Interviewer: The target is the plasmid stabilization system protein ParE from Sphingobacteriaceae: MSLPILWTDEAKETFDNTLIQIEHKWGTSSAAKFVSQANRTLNTITLQPYLFKASYTSNVRQAFITKQTSMFYEVHSTYIAVLFFWDNRQEPIL

The starting nanobody, numbered sequentially along its chain, is: QVQLVESGGGLVQAGGSLRLSCAASGSISSFLATGWYRQAPGKQRELVAAITSTGRIIYADSVKGRFTLSRDNAKNTVYLQMNSLKPEDTAVYYCNVWDVRDYWGQGTQVTVSS

Predicted structure:
Amino acid sequence: MSLPILWTDEAKETFDNTLIQIEHKWGTSSAAKFVSQANRTLNTITLQPYLFKASYTSNVRQAFITKQTSMFYEVHSTYIAVLFFWDNRQEPIL
Amino acid sequence: QVQLVESGGGLVQAGGSLRLSCAASGSISSFLATGWYRQAPGKQRELVAAITSTGRIIYADSVKGRFTLSRDNAKNTVYLQMNSLKPEDTAVYYCNVWDVRDYWGQGTQVTVSS
Repeated sequence: MSLPILWTDEAKETFDNTLIQIEHKWGTSSAAKFVSQANRTLNTITLQPYLFKASYTSNVRQAFITKQTSMFYEVHSTYIAVLFFWDNRQEPIL
Repeated sequence: QVQLVESGGGLVQAGGSLRLSCAASGSISSFLATGWYRQAPGKQRELVAAITSTGRIIYADSVKGRFTLSRDNAKNTVYLQMNSLKPEDTAVYYCNVWDVRDYWGQGTQVTVSS
């Protein structure tokens, strides 16, 4: 049985910022594709919450949406928390 | 649990217009994006238009300038106004909402004849 997803305010803001950057840099087609890819990744983690491995030092997991963008999340006993979206070309935070 | 009901599909001549509606049964508060996908026979489902939780709207290139997504929060409904319809817009259109889970409507057929 899949776990419900809860969104932090930071996740909502970083998702929007990522969309803005993608649309600005690569156009609306790329931004639309990113939304579809994020949707598919969310479905995957609701069915397989542990598919992406956790950080050595935390319970935070990194799901790759694209080569350029990851979604960070935690698995809790009754829900999955989506924490933020991150540009993979920046210094790794985990 | 969220239930989605699409309406507004049908048969229309090229150049015509249709307005799709997606009514949600319940508050949509925790989501990534709400919008419309479509699937033509033999093709994969593709995003048409979506609105994010902060109000940003994204359109596929193939519909930009012709389709307009809007939201009526009081009615818990999302609309897709489709103008200047082309035969290649023929597809089943699905409403998608991310609340605590991924919810899909049953689909509404849009057929654009020459």

Designer: All structures and binding effects here are predictions, and none of these binders has been made or tested.

Interviewer: The first candidate combines p.Leu32Arg and p.Ala33Ser in CDR1 with p.Val100Ile in CDR3. Leu32 rests on target Trp7 and Phe15, Ala33 has no steady partner, and Val100 pairs backbones with target Ile5. What happens?

Designer: The modelled interface deteriorates sharply, and no reliable pose emerges. Arginine may be too polar for that aromatic patch, though the replacements cannot be separated.

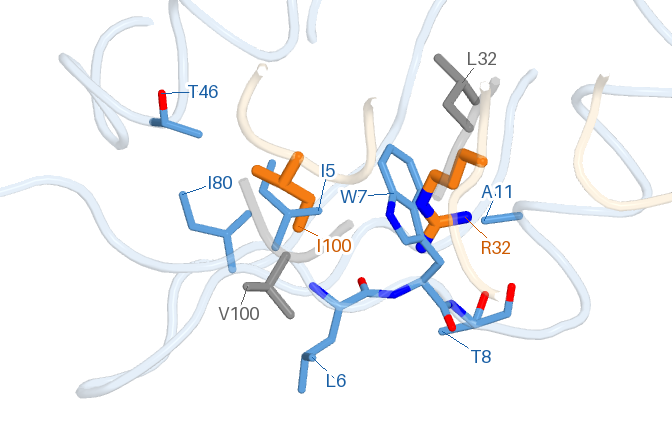
Binder p.Leu32Arg and p.Val100Ile overlaid on the earlier pose near target Ile5 and Trp7, with old side chains gray, new ones orange and target residues blue. The close-ups each come from a single predicted structure, whose polar contacts are dashed; the discussion ignores those that don't recur across predictions.

Interviewer: What about p.Leu32His, p.Ile58Thr and p.Trp98His? Ile58 in CDR2 touches target Leu19, Ala31 and Ala32. Trp98 in CDR3 lies against target Asn39, Leu42 and Asn43, hydrogen bonding to Asn39.

Designer: It deteriorates badly, leaving the placement uncertain. Each replacement makes a hydrophobic contact residue more polar, which probably costs packing.

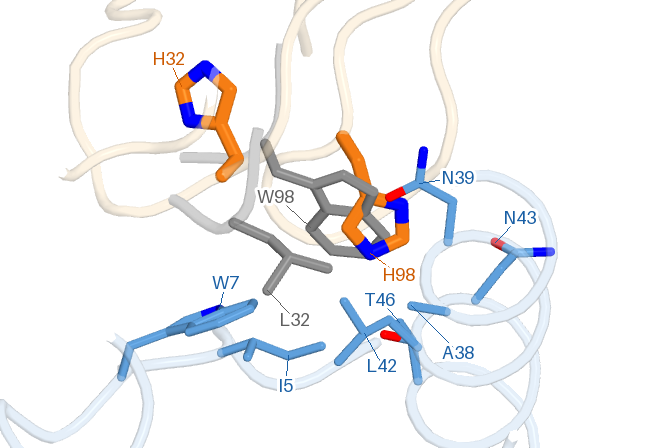
Binder p.Trp98His and p.Leu32His near target Trp7, Asn39 and Leu42.

Interviewer: Thr52 in CDR2 hydrogen bonds to target Asp16. How does p.Thr52Phe fare?

Designer: The modelled interface deteriorates, with no dependable pose. Phenylalanine lacks the hydroxyl for that bond and may be too bulky.

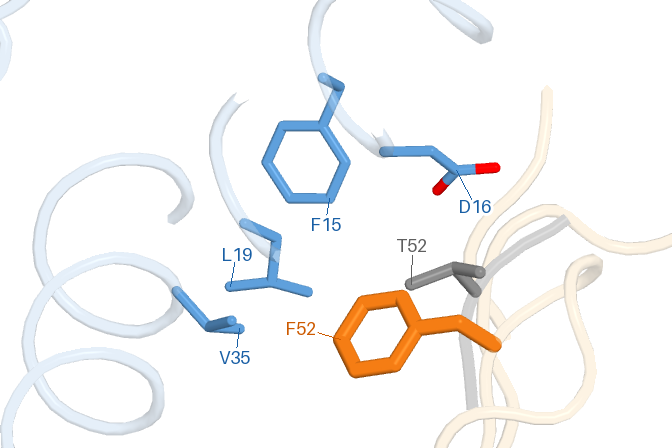
Binder p.Thr52Phe near target Phe15, Asp16 and Leu19.

Interviewer: Take p.Leu32Val with p.Ala50Gly, p.Thr52Lys and p.Arg56Gly in CDR2. Ala50 has no regular contact, while Arg56 touches target Ile20 and forms a salt bridge with target Glu23.

Designer: A large deterioration follows, and the binder cannot be placed reliably. Several contact residues change at once, and the glycines may loosen CDR2.

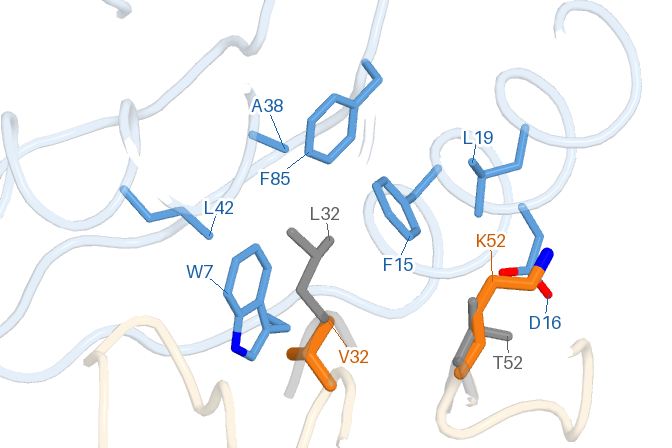
Binder p.Leu32Val and p.Thr52Lys overlaid on the earlier pose near target Trp7, Phe15 and Asp16.

Interviewer: And p.Thr52His alone, at that same partner of target Asp16?

Designer: The modelled interface deteriorates severely, without a trustworthy pose. Histidine can donate a hydrogen bond, so the position seems to need threonine's compact shape too.

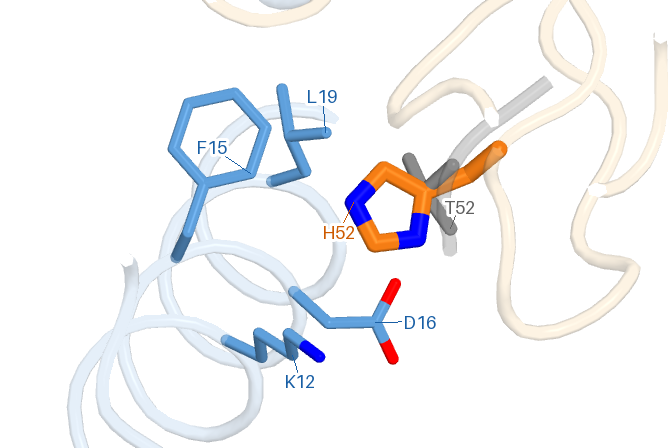
Binder p.Thr52His near target Phe15 and Asp16.

Interviewer: Consider p.Ala50Gly, p.Ser53Gly, p.Trp98Arg and p.Asp99Glu. Ser53 in CDR2 grazes target Lys12, and Asp99 in CDR3 brushes target Ile5 and Trp7.

Designer: It deteriorates greatly, and no convincing pose results. Losing tryptophan's broad ring against target Leu42 is one plausible cause.

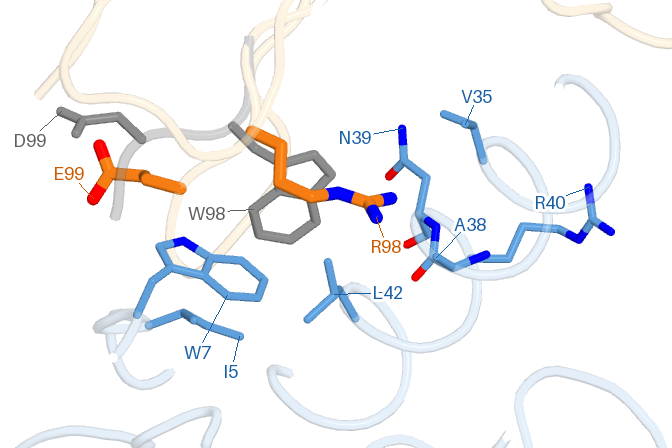
Binder p.Trp98Arg and p.Asp99Glu overlaid on the earlier pose near target Trp7, Asn39 and Leu42.

Interviewer: What of p.Leu32Asp, p.Thr54Gln and p.Trp98Tyr? Thr54 in CDR2 touches and hydrogen bonds to target Asp16.

Designer: The deterioration is again large, with the pose unresolved. Aspartate against the target's aromatic rings could be costly, but its effect is not isolated.

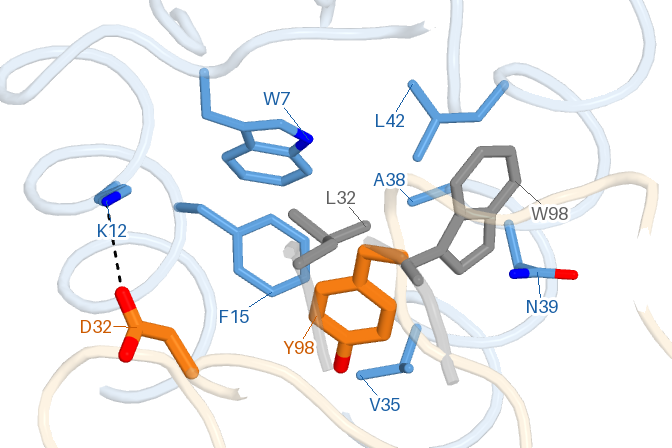
Binder p.Trp98Tyr and p.Leu32Asp near target Trp7, Phe15 and Asn39.

Interviewer: Suppose we combine p.Ser30His, p.Phe31Ile, p.Leu32Tyr and p.Thr54His. Ser30 and Phe31 in CDR1 have no lasting target contacts.

Designer: The modelled interface deteriorates, and its geometry is uncertain. Tyrosine might crowd the space leucine fills.

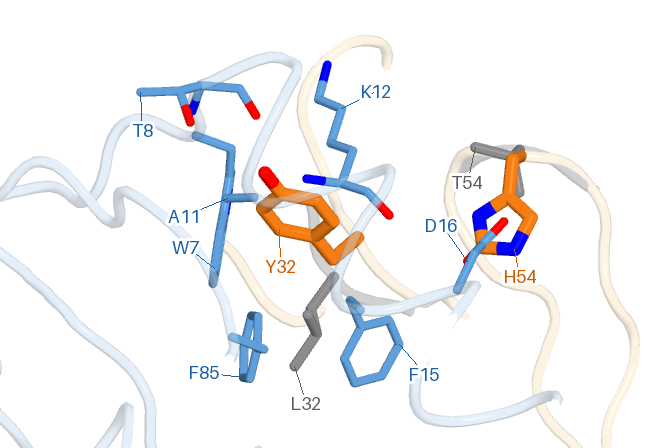
Binder p.Leu32Tyr and p.Thr54His overlaid on the earlier pose near target Trp7, Phe15 and Asp16.

Interviewer: How about p.Ser30Glu, p.Leu32Gly and p.Ala33Asn? Of the old residues, only Leu32 engages the target, at Trp7 and Phe15.

Designer: The modelled interface holds about level. Gly32 loses that packing, but Asn33 meets target Phe15 and Glu30 grazes target Lys12, perhaps compensating. The starting design remains the baseline.

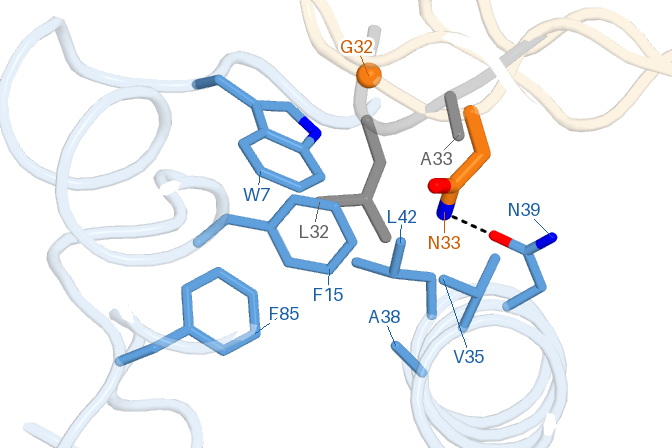
Binder p.Leu32Gly and p.Ala33Asn near target Trp7 and Phe15.

Interviewer: And p.Phe31Met, where the phenylalanine has no steady partner?

Designer: Little changes, and it is not kept. Methionine finds no partner either, although binder Asp61 and Arg101 lose hydrogen bonds to target Thr28 and Ser2, respectively.

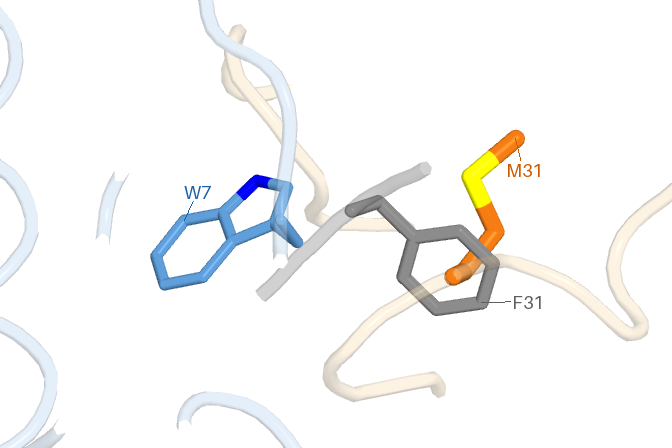
Binder p.Phe31Met near target Trp7.

Interviewer: What does p.Ile58Gln do, where isoleucine covers target Leu19, Ala31 and Ala32?

Designer: The modelled interface deteriorates steeply, with no credible pose. That nonpolar helical surface probably offers an amide little to bond with.

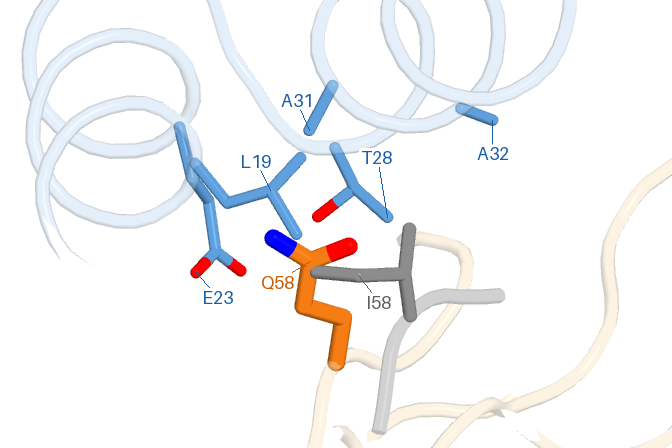
Binder p.Ile58Gln near target Leu19, Ala31 and Ala32.

Interviewer: Then p.Ala33Thr, replacing an alanine with no regular target contact?

Designer: The modelled interface improves greatly, making this the baseline. Thr33 only brushes target Phe15 and Leu19, but the pose shifts. Binder Thr54 adds a backbone hydrogen bond to target Asp16, binder Arg56 bonds to target Asn17, and binder Trp98 reaches target Val35. The slightly larger side chain may reseat the binder, since its own contacts hardly explain the gain.

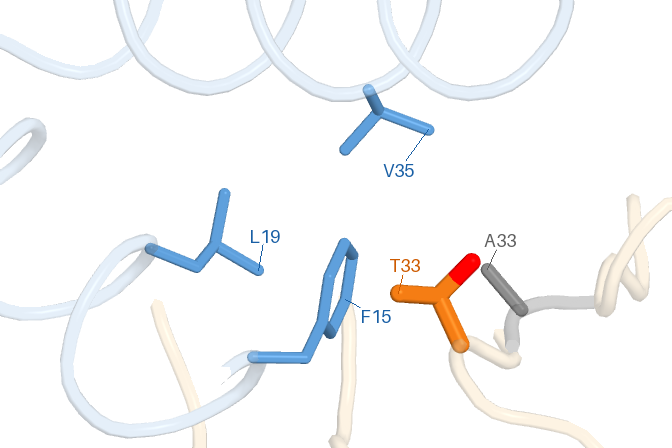
Binder p.Ala33Thr near target Phe15, Leu19 and Val35.

Interviewer: On that baseline come p.Thr54Phe, p.Ile58Val and p.Asp99Glu. Thr54 bonds to target Asp16, Ile58 now touches target Leu19 and Glu23, and Asp99's backbone bonds to target Trp7.

Designer: The modelled interface improves, and all three carry forward. In a shifted pose, Phe54 lies across target Lys12, Glu13 and Asp16, Val58 meets target Ala31 and Ala32, and Glu99 keeps the backbone bond. Binder Thr33 settles on target Phe15, and framework Tyr37 bonds to target Asn39. The overall fit may be better, but no single replacement earns the credit.

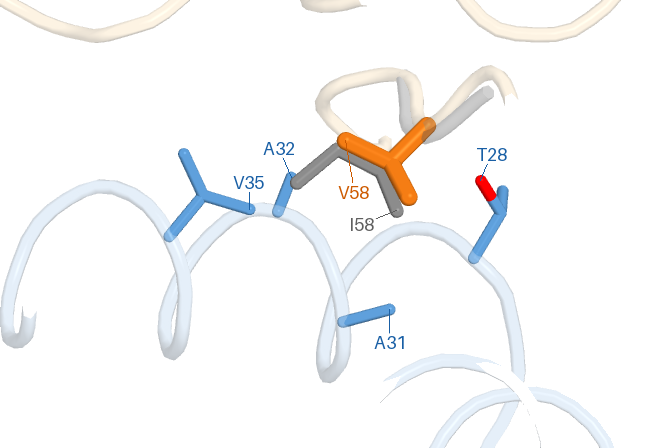
Binder p.Ile58Val near target Ala31 and Ala32, with the old binder overlaid on the new pose.

Interviewer: Now take p.Ser30Asn, p.Phe54Lys, p.Val58Ile and p.Trp98Leu. Ser30's backbone bonds to target Lys12, and Trp98 spans target Ile5, Asn39, Leu42 and Asn43. Phe54 and Val58 sit as just described.

Designer: There is a large deterioration. Asn30 bonds to target Lys12, Lys54 forms a salt bridge with target Glu13, and Ile58 touches target Leu19 and Glu23. Leu98, however, covers only target Asn39 and Leu42, and that smaller footprint may outweigh the rest.

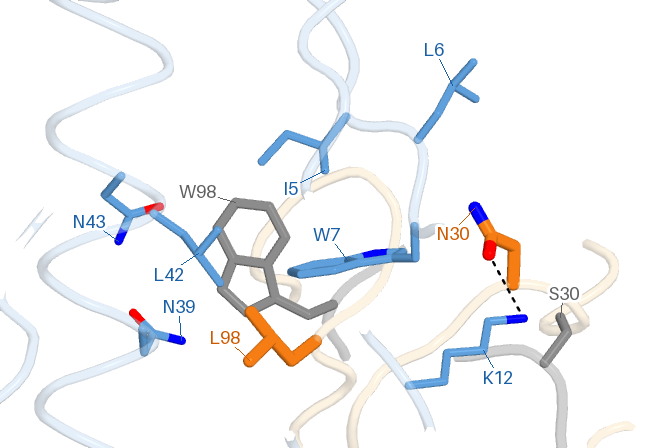
Binder p.Trp98Leu and p.Ser30Asn near target Trp7, Lys12, Asn39 and Leu42.

Interviewer: What about p.Leu32Val, p.Ser53Phe, p.Val58Ala and p.Tyr59Leu? Leu32 touches target Trp7, Lys12 and Phe15, and Ser53 grazes that lysine. Val58 meets the target alanines, and Tyr59's backbone bonds to target Thr28 and Ser29.

Designer: The modelled interface deteriorates. Phe53 leans on target Lys12 and Ala58 still meets the alanines, but Val32 retains only target Trp7, and Leu59 loses the bond to target Ser29. Thinner packing and lost backbone bonds are likely contributors.

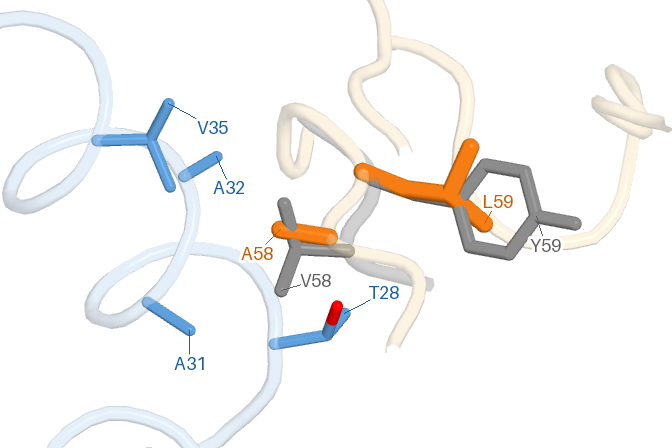
Binder p.Val58Ala and p.Tyr59Leu near target Thr28, Ala31 and Ala32.

Interviewer: Consider p.Ser30Asn and p.Val58Ile again, now with p.Val100Ala and p.Asp102Asn. Val100 touches target Pro4 and pairs backbones with target Ile5, while Asp102 in CDR3 bonds to target Asn43.

Designer: This improves the modelled interface and becomes the baseline. Asn30 bonds to target Lys12, Ile58 covers target Leu19 and Ala31, and Ala100 preserves the backbone pairing. Asn102 bonds to target Asn39 and Asn43, and binder Asn96 and Trp98 also gain bonds to target Asn39. An amide both donates and accepts hydrogen bonds, which may suit this network, although the gain belongs to the whole set.

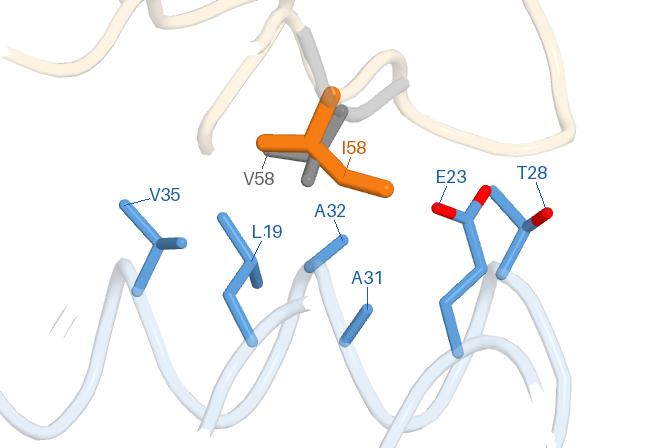
Binder p.Val58Ile near target Leu19 and Ala31.

Interviewer: Phe54 lies over target Lys12, Glu13 and Asp16. What follows from p.Phe54Asn?

Designer: The modelled interface is essentially unchanged, so phenylalanine stays. Asn54 touches only target Asp16, and binder Arg56 loses its salt bridge to that aspartate. The ring appears dispensable.

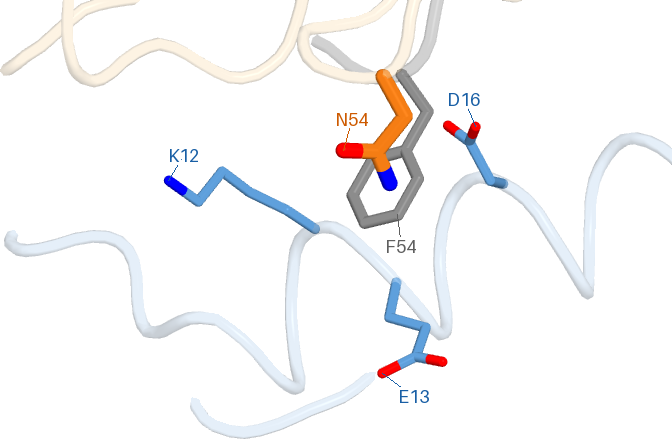
Binder p.Phe54Asn near target Lys12, Glu13 and Asp16.

Interviewer: And p.Asn30Ala, p.Asn96Ser, p.Trp98Phe and p.Asn102His? Asn30 bonds to target Lys12, and the three CDR3 residues all bond to target Asn39.

Designer: The modelled interface deteriorates heavily. Ala30 and Ser96 lose contact, and the pose shifts, taking Phe98 toward target Phe15 and Val35. His102 bonds to target Asn39 through its backbone but leaves target Asn43. Dismantling the polar network probably contributes.

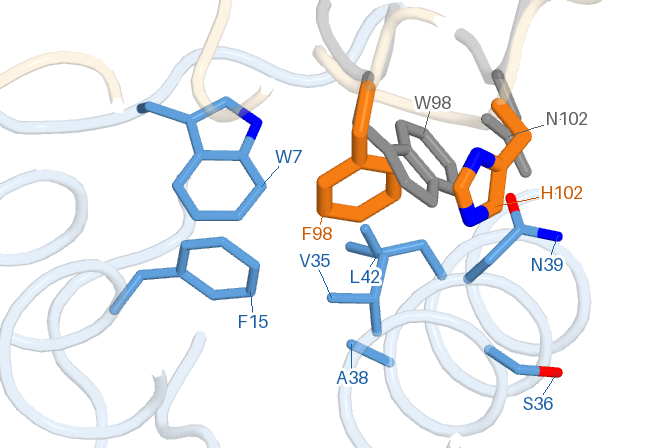
Binder p.Trp98Phe and p.Asn102His near target Phe15, Val35 and Asn39, with the old binder overlaid on the new pose.

Interviewer: Arg56 lies along target Asp16, Leu19 and Ile20, with a salt bridge to Asp16. How does p.Arg56His compare?

Designer: It comes out about even, and arginine stays. His56 touches only target Ile20, suggesting the salt bridge adds little.

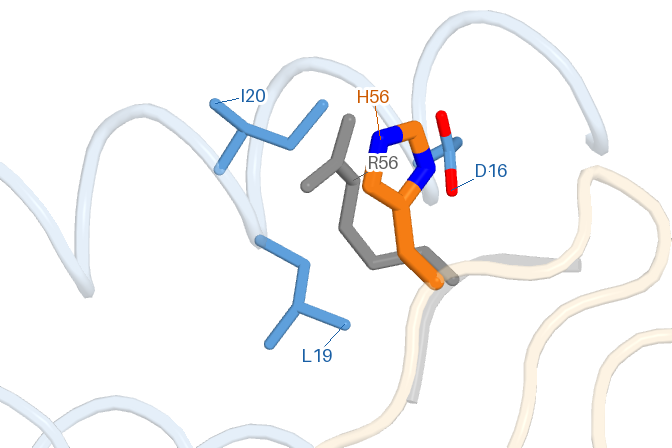
Binder p.Arg56His near target Asp16, Leu19 and Ile20.

Interviewer: Which design is best overall?

Designer: The baseline carrying p.Ser30Asn, p.Ala33Thr, p.Thr54Phe, p.Asp99Glu, p.Val100Ala and p.Asp102Asn, with Ile58 restored. Its modelled interface is confidently placed and much improved over the start. Its sequence is: QVQLVESGGGLVQAGGSLRLSCAASGSISNFLTTGWYRQAPGKQRELVAAITSFGRIIYADSVKGRFTLSRDNAKNTVYLQMNSLKPEDTAVYYCNVWEARNYWGQGTQVTVSS

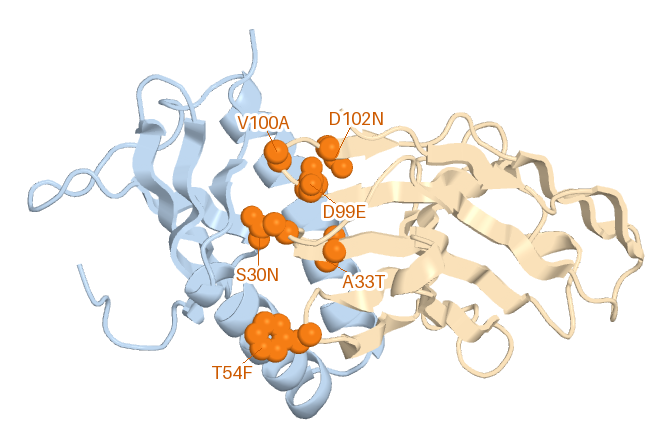
The final complex, with the target pale blue, the binder pale orange and side chains that differ from the start as orange spheres.

Interviewer: What does this target want from a binder?

Designer: The predictions favor threonine at binder position 33 beside target Phe15, compact Thr52 bonding to target Asp16, and isoleucine or valine at 58 against the target's nonpolar helical surface. They also favor Leu32 on the target's aromatic rings, though it is not indispensable.

In CDR3, they favor Trp98 spanning target Ile5 to Asn43, backbone bonds from positions 99 and 100 to target Trp7 and Ile5, and asparagines at 96 and 102 around target Asn39. Binder positions 31, 54 and 56 tolerate some variation.

They disfavor bulky rings at 52 and glutamine at 58. Replacing Trp98 also looks risky, as every such candidate deteriorates sharply, though always alongside other replacements.